# Side-chain changes in a minibinder against ArsR

Our target was the regulatory protein ArsR from Fluviicola, or possibly one domain of it: MGAKKKHIFKHETNRNAELGLIVSASARIEILEYLDNHQIMNIPMLEQFIPLHKKTLNHHVSLIERCGLIKGYYLGNTYFWSKNEDMLEEWDKIRWSFTT

We began with a helical minibinder of 74 residues: SVIDMLKDDAGALFDAVKADPSSKRAERQARGLIRRSENRLRRVIDNGGSKSQVDRTKFILEMARLLLKKHLAQ

Predicted starting complex, target first:
Amino acid sequence: MGAKKKHIFKHETNRNAELGLIVSASARIEILEYLDNHQIMNIPMLEQFIPLHKKTLNHHVSLIERCGLIKGYYLGNTYFWSKNEDMLEEWDKIRWSFTT
Amino acid sequence: SVIDMLKDDAGALFDAVKADPSSKRAERQARGLIRRSENRLRRVIDNGGSKSQVDRTKFILEMARLLLKKHLAQ
């Protein structure tokens, strides 16, 4: 119970812990690295690169979007994501987790 | 709306570049979309448009520039 009281810590420490959770899954690291290398993504593009079901990919992308690292829009009938330009410092913080 | 039309045109451009990476028609579509999106971005900013309107227009512009760059590098 007490371990979940995030408001006890500084905002920066809590944010770093949140980013740590985002990069704690291999799938999310792969997605983030893909986007960093290709600048834009959608689910079909990720399916061609990452051997995961589209429901699983959507789940991981939604977690990344909720934390603010990416933003998305419909272009035609397909939803695309790119890096959130307001969060480039945070992208720098997580690049240590990339293999390439 | 103008932004909605640009969104649809960006989607069509993505499909066109994917279908034929060497198409001169797709190159012309990309250059036209870039110009229209730059003009729209300028007008949205000048008219005091919302951050959402600015961000949506910038996203479309960046997509069009990326598609042109990839198309020319084929």

The site lay mostly on the target's strands, which supplied Lys71, Tyr73, Tyr74, Leu75, Phe80, Trp81 and Ser82. Loops added Gln39, Ile40, Asn42, Gly76 and Asp86, and a helix added His38. Every structure and binding outcome here was predicted by computer, and none was measured.

Each variant was compared with the baseline, the best design up to that point. The first baseline was the starting binder, which could not be placed on the target with confidence.

## Met63→Gln

Met63→Gln, in the binder's third helix, weakened the modelled interaction, so methionine stayed. The mutation traded a flexible, greasy side chain for a polar amide of similar size. It may have removed useful hydrophobic surface, but neither design was placed reliably enough for contacts to confirm that.

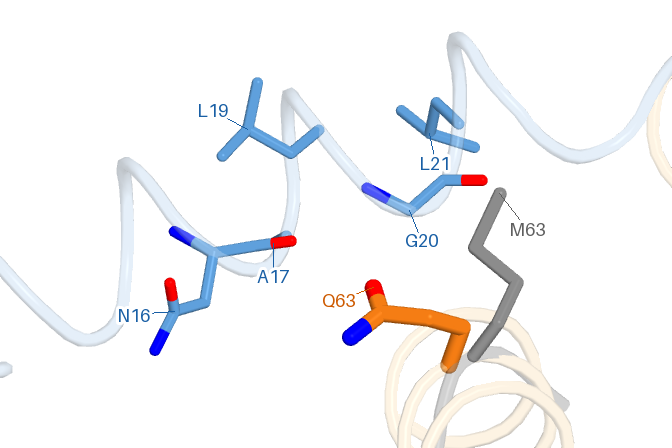
Binder Met63→Gln, with the old binder overlaid on the new pose, shows the old side chain in gray, the new in orange and target residues including Asn16, Leu19 and Leu21 in blue. Throughout, dashed lines are the polar contacts of just the one model drawn; the text follows the consensus of the predictions, so the two can differ.

## Ala10→Trp

In the binder's first helix, Ala10→Trp was predicted to destabilize the complex and was dropped. An indole needs far more room than a methyl group, so crowding was a possible cause, although the binding geometry was uncertain before and after.

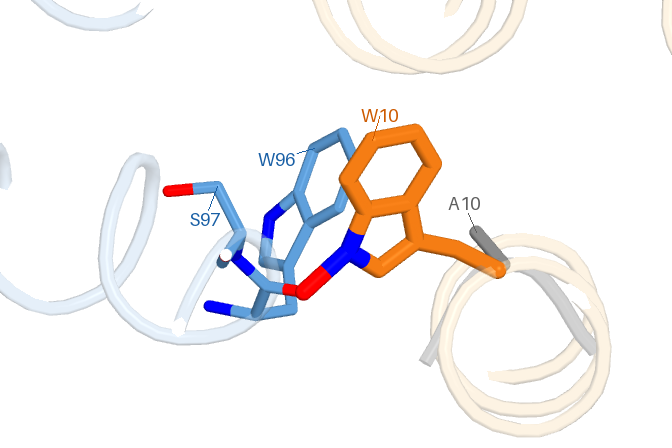
Binder Ala10→Trp is overlaid in the variant's pose beside target Trp96 and Ser97.

## Arg56→Phe

With Arg56→Phe in the binder's third helix, the computed interaction got weaker, and arginine remained. A long, positively charged side chain had become a rigid, neutral ring. With no trustworthy pose for either design, the contacts offered no explanation.

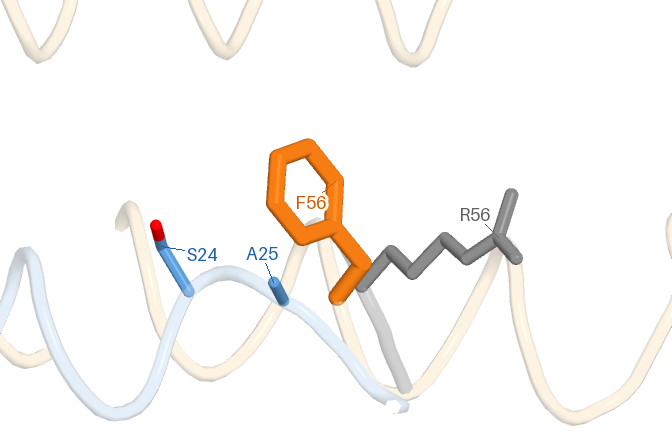
Binder Arg56→Phe is overlaid in the variant's pose near target Ser24 and Ala25.

## Phe59→Trp

One turn further along, Phe59→Trp lowered the predicted stability of the complex and was set aside. Tryptophan kept the aromatic character while adding bulk and a polar NH group. Either might have fitted poorly, but the binder's placement was still unresolved.

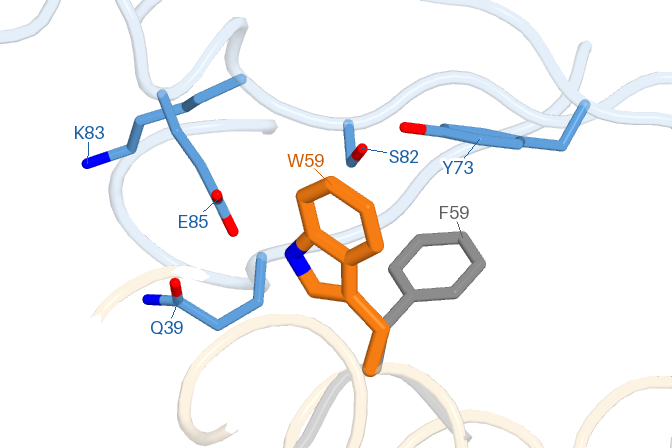
Binder Phe59→Trp is overlaid in the variant's pose with target Gln39, Tyr73 and Ser82.

## Asp8→Pro

Back in the binder's first helix, Asp8→Pro gave a weaker modelled interaction, so aspartate was retained. Proline lacks the backbone NH that helical hydrogen bonding requires, and it may have disturbed the helix. Neither design had dependable contacts to examine.

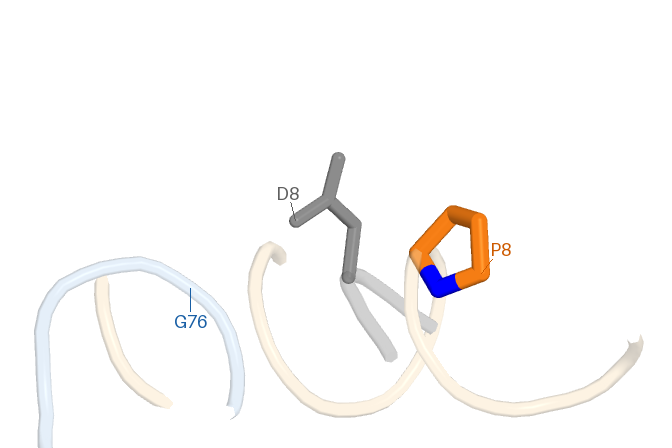
Binder Asp8→Pro appears beside target Gly76.

## Gly11→Ile

Gly11→Ile, in the same helix, was expected to destabilize the complex and was not kept. A branched hydrophobic group now stood where there had been only a hydrogen. Space may have been short, though both poses were too uncertain to tell.

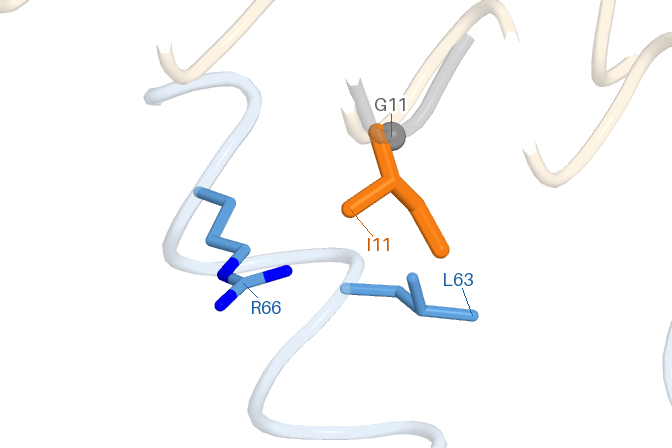
Binder Gly11→Ile is overlaid in the variant's pose near target Leu63 and Arg66.

## Gly11→Trp

At the same binder position, Gly11→Trp also weakened the predicted interaction, leaving the baseline unchanged. A flat aromatic side chain had now lost to glycine just as a branched one had, which suggested a problem with bulk. Again, there was no reliable placement to check this against.

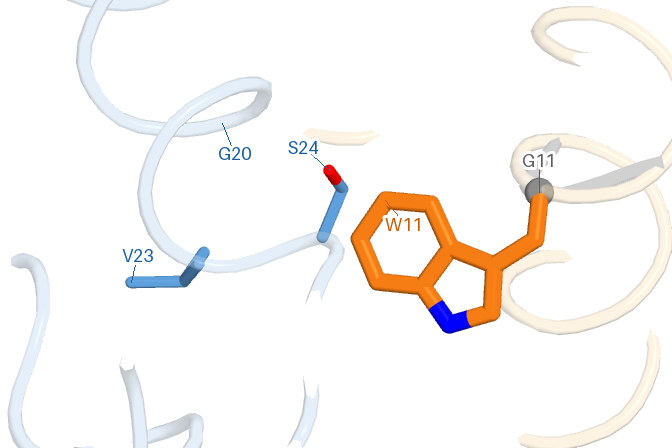
Binder Gly11→Trp is overlaid in the variant's pose with target Gly20, Val23 and Ser24.

## Ser52→Glu

Ser52→Glu, in the binder's third helix, strengthened the modelled interaction, and this variant became the baseline. The binder now took up a well-defined position, in which Glu52 just grazed the target's Tyr73.

So light a contact hardly explained the gain. Glutamate generally favors helices more than serine does, so it may have helped by steadying the helix that faced the target's strands.

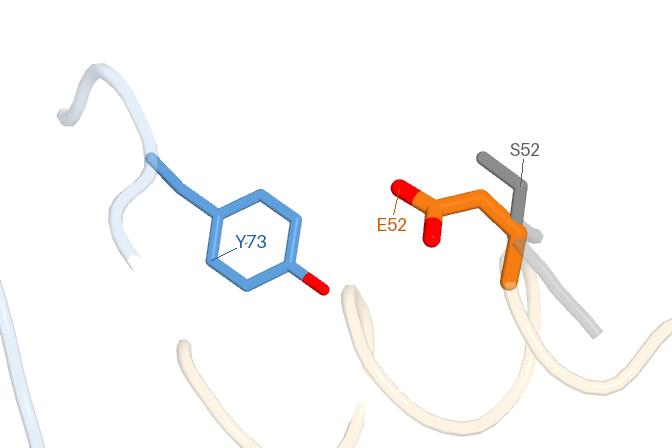
Binder Ser52→Glu is shown next to target Tyr73.

## Gly11→Asn

On this baseline, Gly11→Asn was predicted to destabilize the complex greatly and was rejected. The binder's Gly11 had lightly brushed the target's Leu75 and Gly76, whereas the asparagine variant had no settled position.

Aliphatic, aromatic and polar replacements had all fared worse than glycine. The simplest inference was that having no side chain here let the first helix approach the target closely.

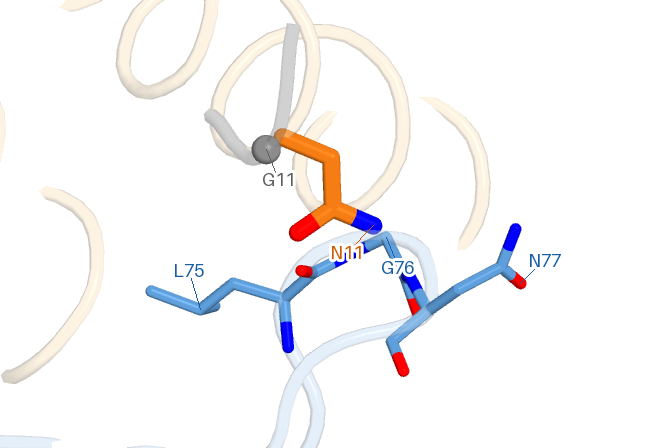
Binder Gly11→Asn is laid onto the baseline pose beside target Leu75, Gly76 and Asn77.

## Phe14→Gly

Phe14→Gly, in the binder's first helix, made the computed interaction much weaker, so phenylalanine stayed. Its ring had rested against the target's Met45 and Phe80, and without it the binder could no longer be placed reliably. Losing that hydrophobic packing was the likely cause, and glycine may also have loosened the helix.

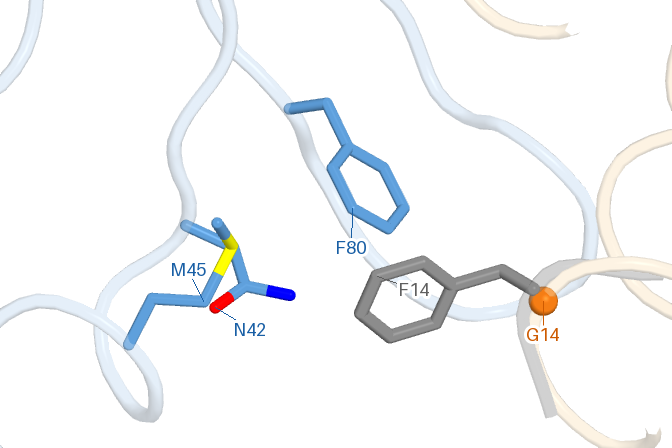
Binder Phe14→Gly is laid onto the baseline pose with target Asn42, Met45 and Phe80.

## Lys7→Leu

With Lys7→Leu in the same helix, predicted binding weakened, and the baseline held. The backbone of the binder's Lys7 had formed a hydrogen bond with the backbone of the target's Gly76, and with leucine the pose became uncertain. Leucine has the same backbone groups, so perhaps its branched side chain hindered the approach that bond required.

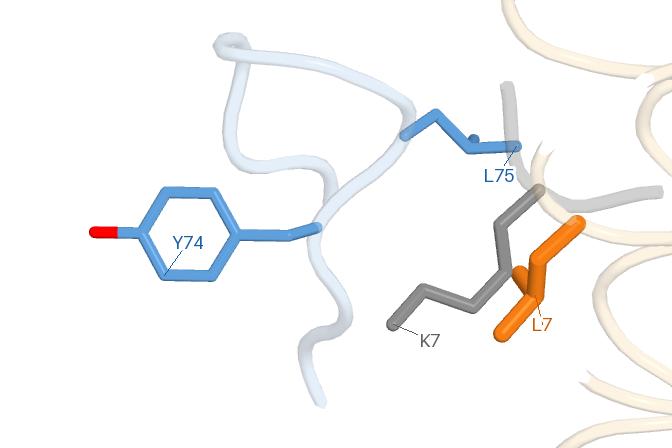
Binder Lys7→Leu appears with target Tyr74 and Leu75.

## Phe59→Val

Phe59→Val, in the binder's third helix, sharply weakened the modelled interaction and was discarded. The ring had nestled among the target's Tyr73, Leu75, Phe80, Trp81 and Ser82, and with valine the defined pose was lost.

Valine was probably too short to cover this largely aromatic and hydrophobic patch. Tryptophan had also lost ground on the starting design, so the position seemed to suit the particular size and shape of phenylalanine.

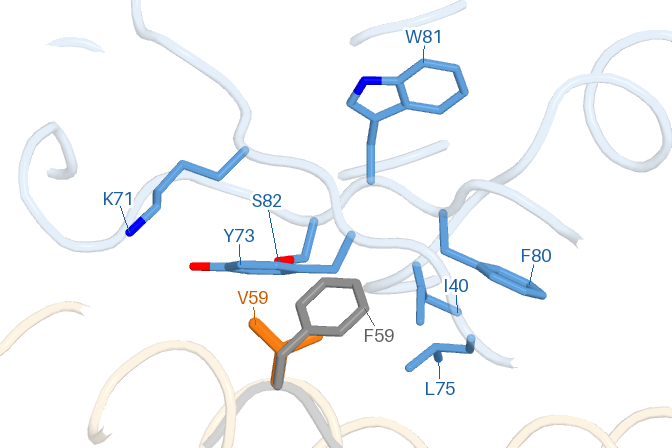
Binder Phe59→Val is laid onto the baseline pose among target residues including Tyr73, Leu75, Phe80 and Trp81.

## Phe14→Ser

In the binder's first helix, Phe14→Ser left the predicted complex far less stable and was not carried forward. The packing against the target's Met45 and Phe80 again gave way to an uncertain placement. Serine is less flexible than glycine, yet both lost heavily, which pointed to the missing ring as the shared cause.

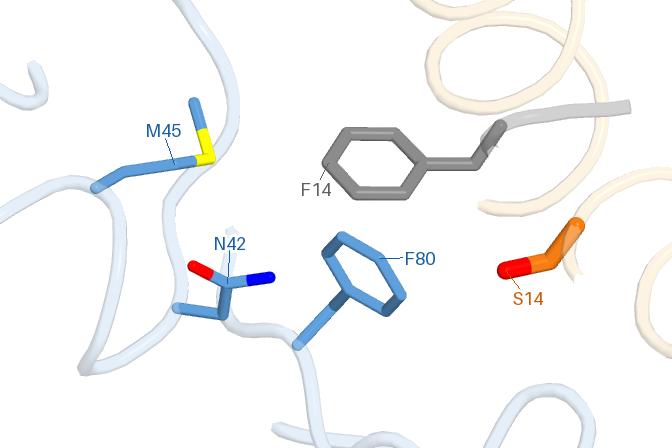
Binder Phe14→Ser is shown with target Asn42, Met45 and Phe80.

## Glu62→Leu

Glu62→Leu, in the binder's third helix, made the modelled interaction much stronger and joined Glu52 in the baseline. Glutamate had sat close to the target's Glu85, putting like charges together. Leucine instead lay against the target's Ile40.

The mutation plausibly both relieved repulsion and added hydrophobic packing, though this variant could not separate the two effects. Elsewhere, the binder's Phe14 lost its contact with the target's Met45 while staying against Phe80.

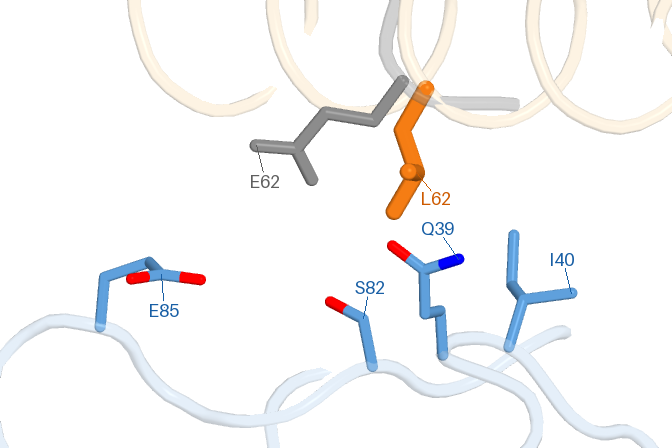
Binder Glu62→Leu appears among target Gln39, Ile40, Ser82 and Glu85.

## Lys7→Ala

Lys7→Ala, in the binder's first helix, was predicted to stabilize the complex greatly and was added to the baseline. Alanine kept the backbone hydrogen bond to the target's Gly76. Over in the third helix, the binder's Glu52 now settled against the target's Tyr73.

Charge removal alone seemed an unlikely explanation, since leucine had removed it too, albeit on an earlier baseline. A small, helix-favoring residue may have let the whole binder seat more closely.

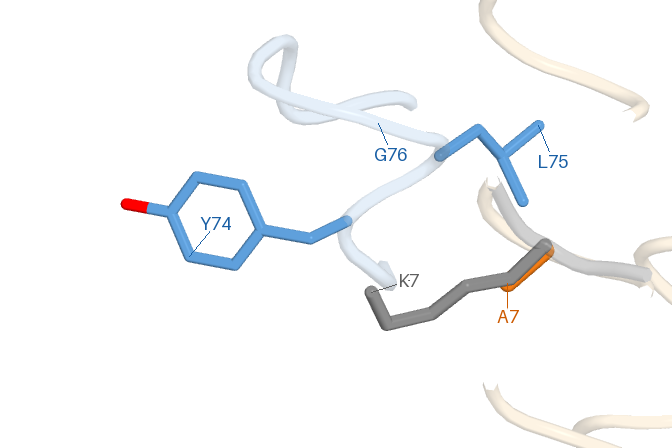
Binder Lys7→Ala is shown beside target Tyr74, Leu75 and Gly76.

## Val54→Ile

Val54→Ile, in the binder's third helix, left the computed interaction essentially unchanged, so valine stayed. Neither side chain made a lasting contact with the target, which probably explained why an extra carbon mattered so little. The binder's Phe14 regained its contact with the target's Met45, without evident benefit.

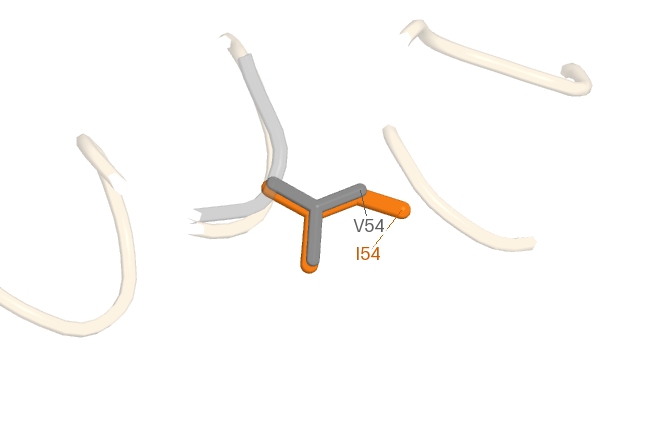
Binder Val54→Ile is shown with no target residue near enough to draw.

## The resulting design and what the predictions favored

The best design carried Ser52→Glu, Glu62→Leu and Lys7→Ala: SVIDMLADDAGALFDAVKADPSSKRAERQARGLIRRSENRLRRVIDNGGSKEQVDRTKFILLMARLLLKKHLAQ

Its modelled interaction was far stronger than that of the start, and its interface was predicted with confidence.

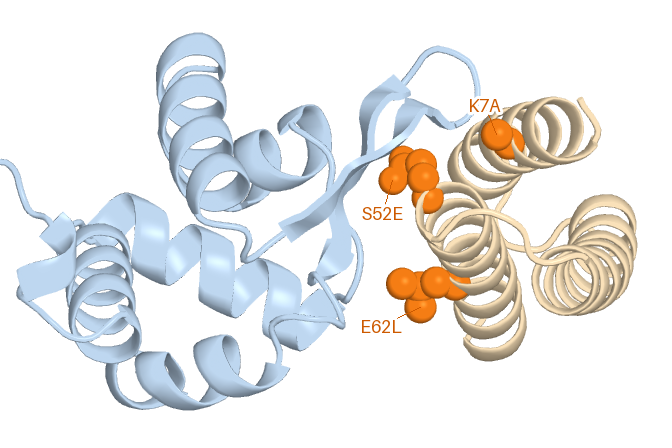
The whole final complex shows the target in pale blue, the binder in pale orange and the side chains that differ from the start as orange spheres.

The predictions favored a hydrophobic face built from the binder's first and third helices. Phe59 covered the target's strand patch around Tyr73, Leu75 and Phe80, and the binder's Phe14 also met Phe80. Binder residues Leu62, Met63 and Leu66 gathered around the target's Ile40, with Met63 also reaching Leu75 and Phe80.

Near the target's Leu75 and Gly76, small binder residues were preferred: Ala7 with its backbone hydrogen bond, Ala10 and Gly11. Charged side chains completed the interface, with the binder's Glu52 and Arg56 against the target's Tyr73. Binder Lys51 and Asp55 formed salt bridges with target Asp86 and Lys71, respectively, although each also lay near a like charge and neither was varied.

In the binder, the predictions argued against removing the ring at position 14, resizing it at 59, and placing bulky residues at 7, 10 or 11. They also disfavored proline at 8, phenylalanine at 56, glutamine at 63, and a negative charge at 62 beside the target's Glu85.